The starting design is a nanobody (VHH) directed at a prophage protein from Enterobacterales. Structure prediction supplies every pose and binding outcome here, and none has been measured.

Target: MSENNRMTNVPEFLGDLDAGVFMNKISAALNNVALGTDMNGGTGEVHLVFKFVQIDDGRLEVQHKLKMITPTKRGKKSEEDTTKTPMWVGKGGKMTLLPEDQGQLFGIDGSVDGKLKAVK

Starting nanobody: QVQLVESGGGSVQPGESLRLSCQASGRIYRVYATAWYRQAPGKQRELVARIAGSGYETYGDSAWGRFTISRDNTRNTVYLQMTSLNVEDTAVYYCNGLFALPSDRSERYPYWGRGTQVTVSS

A model of the two together, with the target as the first chain:
């Protein structure tokens, strides 16, 4: 039971990238490419590419690219955008925006400004 | 300086409802997520509900089907609507925000409120 909860929740993961901006861009891209393809014929494409680059032990930079290829009246239009979201890597490879155990370590009133203390 | 202030806690009887509020103050560059956690005596702090910057909602097992998280961007406030409360829901409920500040736009930090007590007893 506990191991099954370690799989990536894809909607949650996509929603965490760039504070939700990436998911909004995907939504707009799908609409725009679908509409352009319906209007002009040919083939449209939306590409999602995730690169994982180590920043530090247990911490990755998720580089997420969105590319759109949209048919036009006389050809095709290609657009792409790459953004980055640092994430922590937990047990089993599940990525989170915070280290998973941080809430248990800071239950005492030591962080009056709301910042967390580093674990030694 | 960012502060999270919870309100709406109190004492209720089993089966009743409560609505918790969490208002963020201060200058925030970007909101990655806001969440409600709770901690009952002798238990570890557990996730109750989380709403991502995208609007995607995640619920803990004990809250699913009974609690609803929502966000009011105009008031910079996140709510937890709790229904069908039982004695096992008695806990301190904490608001958590994962924010980037204007002074450090490339990093994000967790912020915690002081918590609000919810007590369910007959």
């Amino acid at each position: 039971m506990s191991e099954n909860n370690r799989m990536t929740n894809v909607p949650e993961f996509l929603g965490d990238l760039d504070a939700g901006v990436f998911m909004n861009k995907i939504s707009a891209a799908l609409n725009n490419v679908a509409l352009g393809t319906d209007m002009n014929g040919g083939t449209g494409e939306v590409h999602l590419v995730f690169k994982f680059v180590q920043i530090d032990d247990g911490r990755l930079e998720v580089q997420h690219k969105l590319k759109m290829i949209t048919p036009t009246k006389r050809g095709k239009k290609s657009e792409e955008d790459t953004t980055k979201t640092p994430m922590w890597v937990g047990k089993g490879g599940k990525m989170t925006l915070l280290p998973e155990d941080q809430g248990q370590l800071f239950g005492i009133d030591g962080s009056v400004d709301g910042k967390l203390k580093a674990v030694k | 300086q960012v502060q999270l202030v919870e309100s709406g806690g109190g004492s209720v009887q089993p089966g009743e409802s409560l609505r918790l509020s969490c208002q963020a103050s201060g200058r925030i560059y970007r909101v990655y997520a806001t969440a409600w956690y709770r901690q009952a005596p002798g238990k570890q702090r557990e996730l109750v509900a989380r709403i991502a910057g995208s609007g995607y909602e995640t619920y803990g097992d004990s809250a699913w089907g009974r609690f609803t998280i929502s966000r009011d961007n105009t008031r910079n406030t996140v709510y937890l609507q709790m229904t069908s409360l039982n004695v096992e829901d008695t806990a301190v409920y904490y608001c958590n925000g994962l924010f980037a500040l204007p002074s450090d736009r490339s990093e994000r930090y967790p912020y915690w409120g002081r918590g609000t007590q919810v007590t369910v007893s007959s």

Numbering is sequential along each chain, with no antibody scheme. In CDR1, Arg30 forms a salt bridge with the target's Asp18, and Tyr32 rests on its Ala19 and Leu97. In CDR2, Arg50 pairs with the target's helical Glu12 and Asp16, while Tyr56 and Thr58 hydrogen-bond to its Asn9 and Glu12, respectively. In CDR3, Leu98 meets the target's Leu97 and Leu98, and Arg108 hydrogen-bonds to its backbone at Pro86 and Leu97. This design is the first baseline, and all substitutions are in the nanobody.

Is Gly53Lys + Tyr56Gln + Tyr111Phe predicted to be a stronger binder, a weaker binder or no different?

Result: Much weaker. The mutant has no reliable pose. In the baseline, Gly53 skims the target's Ala19 and Gly20, where lysine may not fit, and Tyr56 covers its Pro11 and Glu12. Tyr111 in CDR3 lies against target Gly114, a contact phenylalanine could plausibly keep.

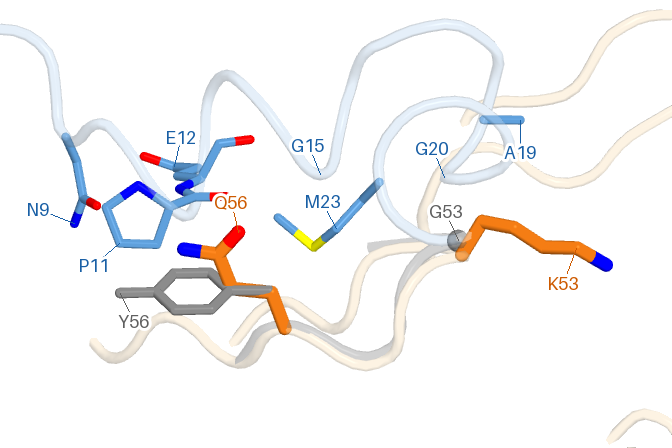
Tyr56Gln and Gly53Lys near target Pro11, Glu12 and Ala19, with old side chains gray, new ones orange and target residues blue. In every panel, a dashed line is a polar contact in that particular model; the text counts only contacts that most of the models share.

Which way does predicted binding move with Tyr32Leu + Ser54Leu + Tyr56Asp?

Result: Sharply downward. No dependable pose emerges. Aspartate at 56 would face the target's Glu12, suggesting charge repulsion, but the mutant also gives up the Tyr32 ring and enlarges CDR2's Ser54 beside target Gly15.

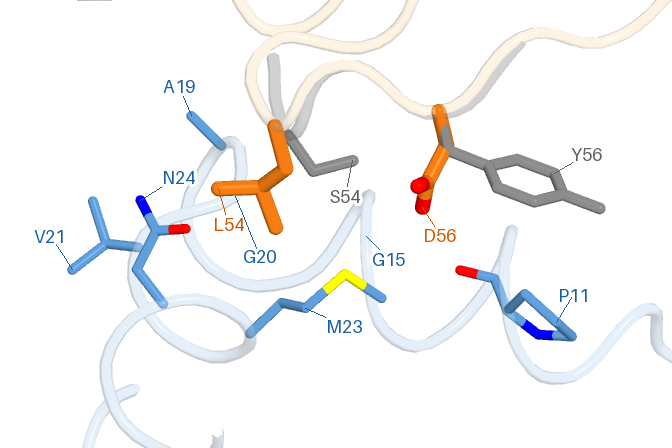
Tyr56Asp and Ser54Leu near target Pro11, Gly15 and Ala19.

Is Tyr32His + Gly53Lys a predicted upgrade?

Result: No, a large downgrade. The placement becomes uncertain. Histidine is smaller and more polar than tyrosine and may cover the target's Ala19 and Leu97 poorly, while lysine again risks crowding.

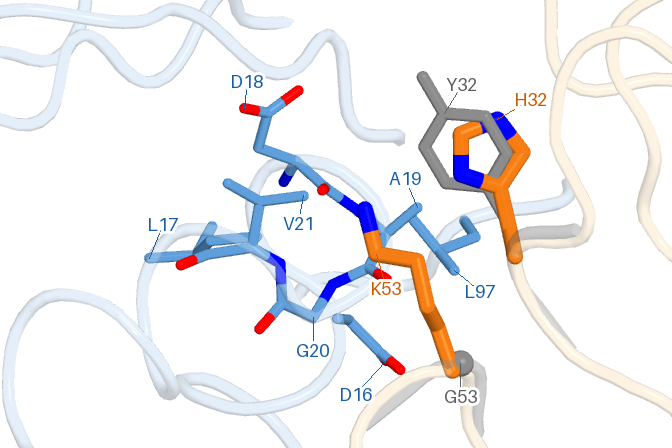
Tyr32His and Gly53Lys near target Asp18, Ala19 and Leu97.

Would Val31Met + Tyr32Leu + Ser54Trp be expected to bind less well than the baseline?

Result: Yes, less well. There is no trustworthy pose to inspect. Val31 in CDR1 only grazes target Ala19, so the lost ring at 32 or the bulk of tryptophan against target Gly15 seems the likelier cause.

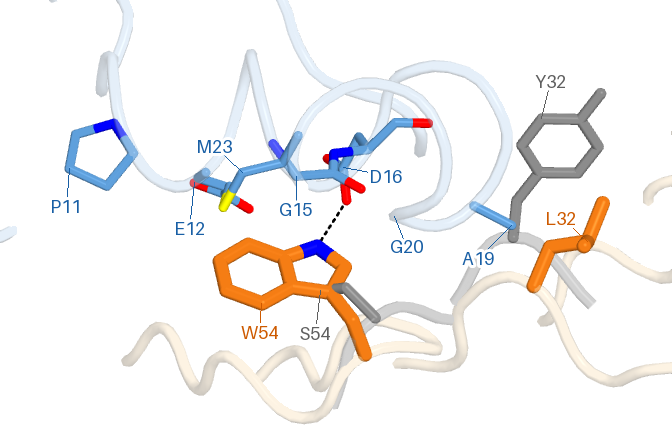
Ser54Trp and Tyr32Leu near target Gly15, Asp16 and Ala19.

Where does Val31Leu + Tyr56Leu + Glu107Leu fall in the prediction: stronger, weaker or unchanged?

Result: Far weaker. The mutant finds no convincing position. Leucine cannot make Tyr56's hydrogen bond to target Asn9, but Val31 and CDR3's Glu107 have little or no contact to lose, and the cause remains unclear.

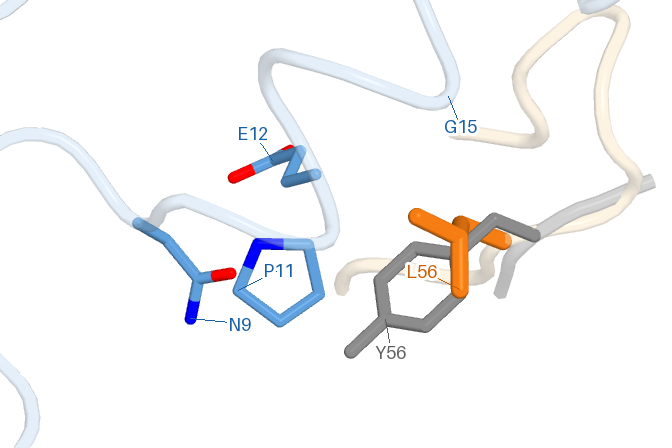
Tyr56Leu near target Asn9, Pro11 and Glu12.

In which direction does Gly53Thr + Tyr56Asp + Pro110Met shift modelled binding?

Result: Steeply downward. Its pose is unresolved. Aspartate again stands where Tyr56 met target Glu12, threonine adds a branch near target Ala19, and CDR3 loses the rigid proline that lay against the target's Leu98 and Leu116. Any of these could contribute.

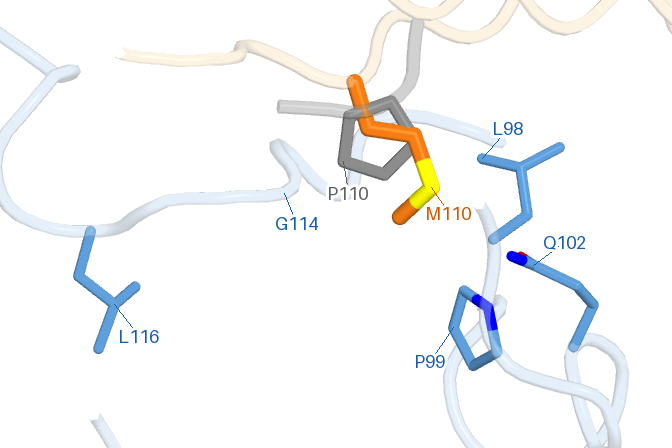
Pro110Met near target Leu98, Gly114 and Leu116.

Does Tyr56Phe + Arg108Glu count as a predicted upgrade?

Result: No, a major downgrade. No reliable complex forms in the model. Phenylalanine drops only a hydroxyl, whereas glutamate cannot donate hydrogen bonds to the target's Pro86 and Leu97 backbone as arginine does, which may matter more.

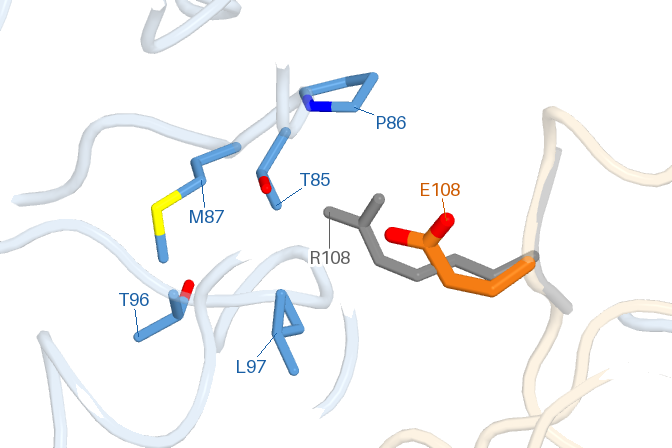
Arg108Glu near target Pro86, Met87 and Leu97.

Is Tyr56Met + Pro110Phe predicted to bind less well than the baseline?

Result: No, far better. Met56 keeps contact with the target's Pro11 and Glu12 without the hydrogen bond to Asn9. Phe110 settles against target Leu105 and Leu116, and its backbone hydrogen-bonds to that of target Gly114.

The pose shifts: Arg30 gains target Val21, Tyr32 gains target Asp18, and Tyr109 gains target Lys115. The Arg50 salt bridges and Thr58 hydrogen bond disappear, so they look dispensable. Better nonpolar packing may explain the gain, though neither substitution is tested alone. This mutant becomes the baseline.

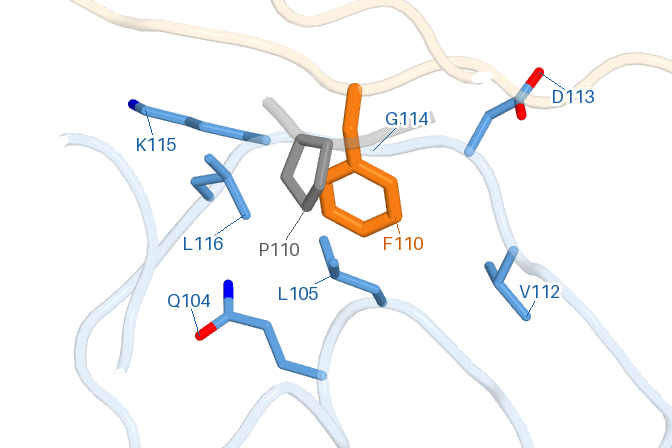
Pro110Phe near target Leu105, Gly114 and Leu116.

Does Tyr32Trp + Arg50Glu come out as a stronger, weaker or unchanged binder in the model?

Result: Much weaker. The pose is no longer credible. Tyr32 now nestles among the target's Asp18, Ala19, Thr85 and Leu97, where tryptophan may be too large. Glutamate at 50 also brings negative charge toward an acidic target helix.

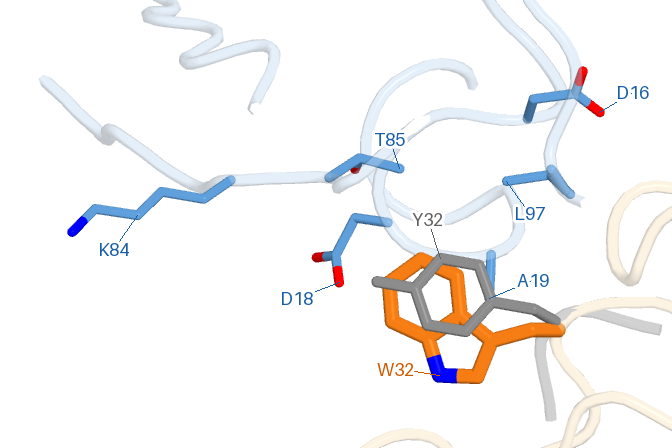
Tyr32Trp near target Asp18, Ala19, Thr85 and Leu97.

What direction does predicted binding take with Ala52His + Ser54Gly + Thr58Val?

Result: Upward. In CDR2, Ala52 hardly reaches target Asp16, whereas His52 hydrogen-bonds to it and leans on target Leu97. Gly54 loosens the contact with target Gly15, and position 58 has no lasting contact before or after. Histidine is therefore the likeliest contributor, and all three substitutions enter the baseline.

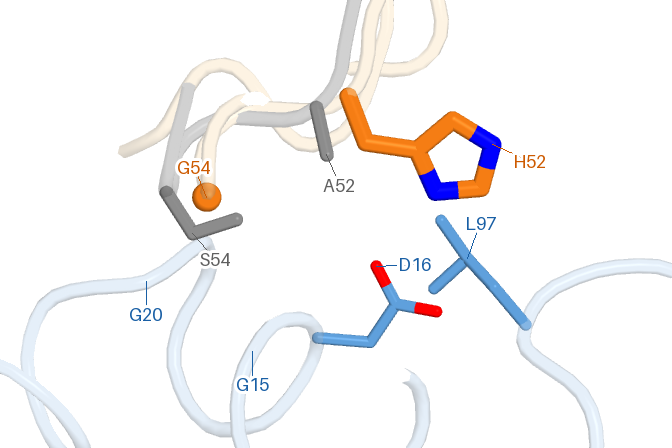
Ser54Gly and Ala52His near target Gly15, Asp16 and Leu97.

Is Tyr32Asp + Arg50Lys an upgrade in the prediction?

Result: No, a severe downgrade. The model cannot place it with confidence. Aspartate removes the ring and would put negative charge beside target Asp18. Lysine keeps the charge at 50 and seems milder, though it may disturb that position's contact with target Leu98.

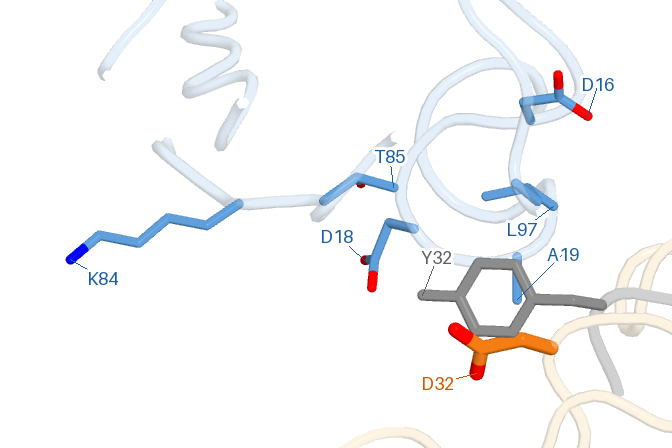
Tyr32Asp near target Asp16, Asp18 and Leu97.

Would His52Ala + Met56Tyr + Arg108Pro be expected to bind less well than the baseline?

Result: Yes, far less well. It lacks a settled pose. Alanine cannot hydrogen-bond to target Asp16, tyrosine returns in place of the flexible methionine, and proline may distort CDR3 where Arg108 rests on target Pro86.

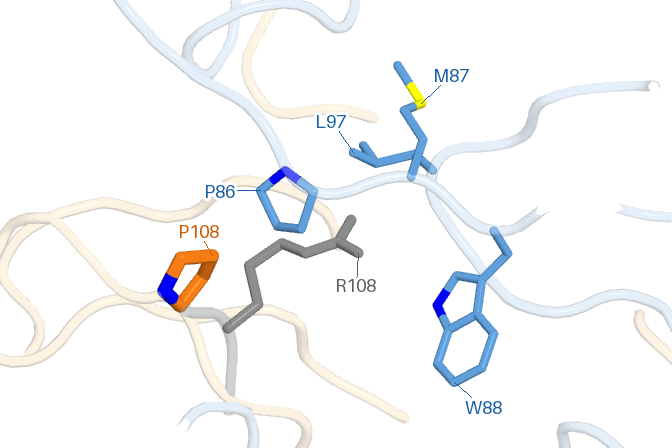
Arg108Pro near target Pro86, Trp88 and Leu97.

Is the predicted call for Gly54Ser + Arg108Tyr + Phe110Glu stronger, weaker or no change?

Result: Stronger. Tyr108 lies against the target's Pro86 and Leu97 and hydrogen-bonds to their backbone, where arginine had retained only packing on Pro86. Ser54 regains target Gly15. Glu110 gives up the phenylalanine's packing and merely brushes target Leu98.

As the pose shifts, Glu107 reaches target Pro86, while Arg50 and His52 come away from target Leu98 and Leu97, respectively. Tyrosine's pairing of a ring with a hydrogen-bond donor plausibly outweighs these losses. This mutant is the new baseline.

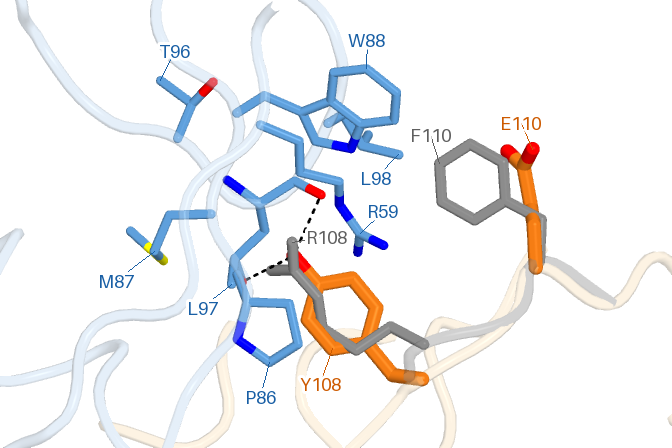
Arg108Tyr and Phe110Glu near target Pro86, Leu97 and Leu98.

Does modelled binding go up, go down or hold with Val31Thr + Val58Ile + Tyr108Asp?

Result: It goes far down. Asp108 holds no stable contact. Thr31 still only grazes target Ala19, and Ile58 picks up target Leu105. In the shifted pose, Tyr32 gains the target's Pro86 and Lys84 backbone, but Glu107 loses its salt bridge to target Arg59, Arg30 leaves target Ala19, and Ser54 leaves target Gly15. Losing Tyr108 as an anchor is a reasonable explanation.

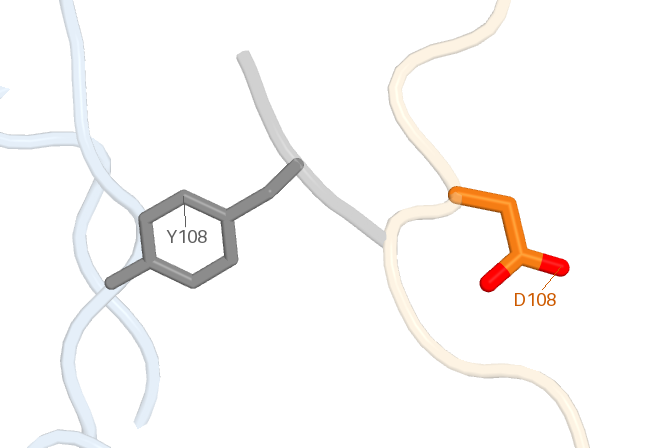
Tyr108Asp, with no target residue near enough to be drawn.

Do the predictions make Arg50Thr + Gly53Asn + Leu98Val an upgrade?

Result: No, a large downgrade. No clear pose survives. Valine may be too short to reach the target's Leu97 and Leu98, and asparagine may crowd its Ala19. Arg50 has only a faint contact to lose.

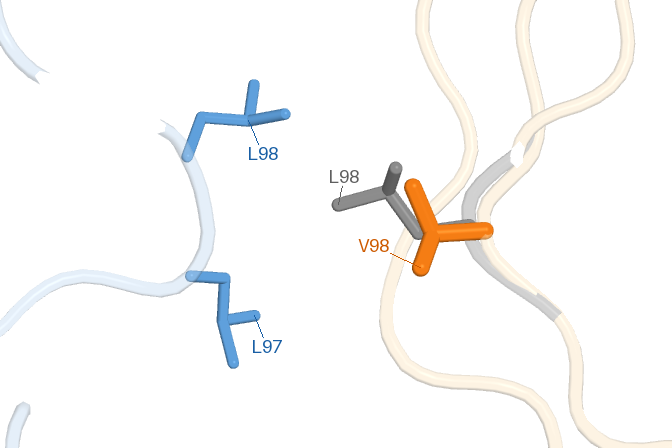
The nanobody's Leu98Val near target Leu97 and Leu98.

Should Met56Tyr + Tyr108Leu bind less well than the baseline, by prediction?

Result: Yes, less well. Tyr56 contacts target Glu12 just as methionine does. Leu108 keeps target Pro86 but loses Leu97 and the backbone hydrogen bonds, and Glu107 slips off Pro86 as the pose moves. This suggests that nonpolar bulk alone does not replace tyrosine at 108.

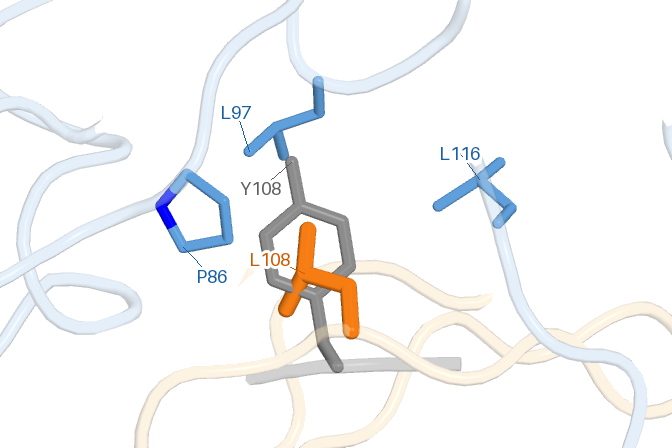
Tyr108Leu near target Pro86, Leu97 and Leu116.

Is Ser54Arg + Gly55Arg + Leu98Gly expected to be stronger, weaker or unchanged as a binder?

Result: Far weaker. Its placement is unreliable. Glycine strips away the side chain that meets the target's Leu97 and Leu98. The arginines may also crowd CDR2, where Ser54 sits against target Gly15 and Gly55 has no regular contact.

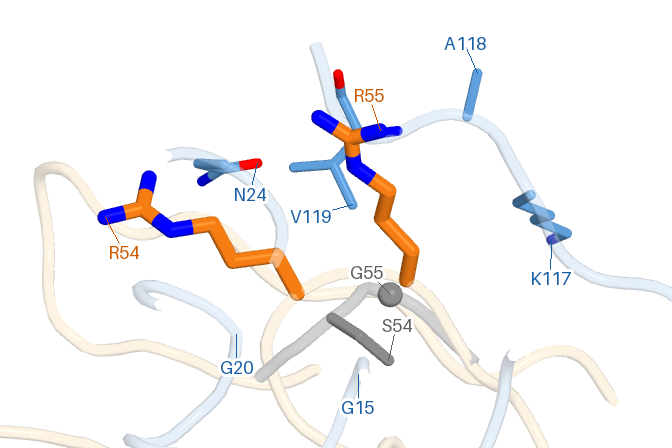
Ser54Arg and Gly55Arg near target Gly15, Gly20 and Asn24.

The best design overall carries Ala52His + Tyr56Met + Thr58Val + Arg108Tyr + Pro110Glu. It has a confidently modelled interface and is predicted to bind far better than the start.

Final nanobody: QVQLVESGGGSVQPGESLRLSCQASGRIYRVYATAWYRQAPGKQRELVARIHGSGMEVYGDSAWGRFTISRDNTRNTVYLQMTSLNVEDTAVYYCNGLFALPSDRSEYYEYWGRGTQVTVSS

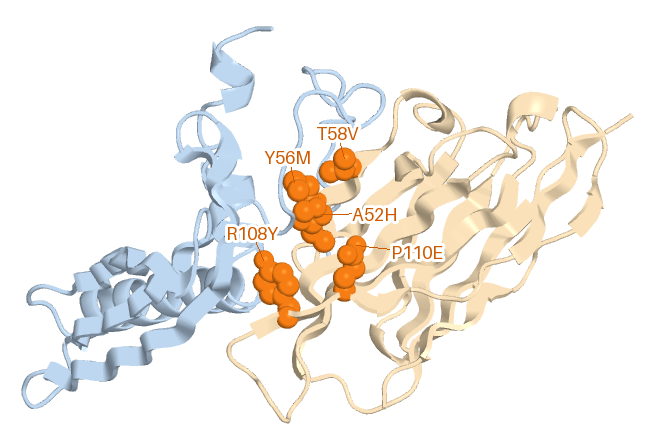
The whole final complex, with the target pale blue, the nanobody pale orange and side chains that differ from the start as orange spheres.

What does this target want from a binder?

The predictions favor covering the target's Pro86, Leu97 and Leu98 with nanobody Tyr32, Leu98 and Tyr108, the last supplying both a ring and hydrogen bonding to the backbone. Around this core, they favor complementary partners: Arg30 for target Asp18, His52 for target Asp16, and Glu107 for target Arg59. Met56 suits the surface at target Glu12, and small residues suit positions 53 and 54. Position 110 can do without a large nonpolar group once the pose has shifted.

They disfavor replacing Tyr32 or Gly53, shortening the nanobody's Leu98, adding bulk at 54, and placing an acid at 50, 56 or 108. Because every mutant combines substitutions, each of these preferences is an inference.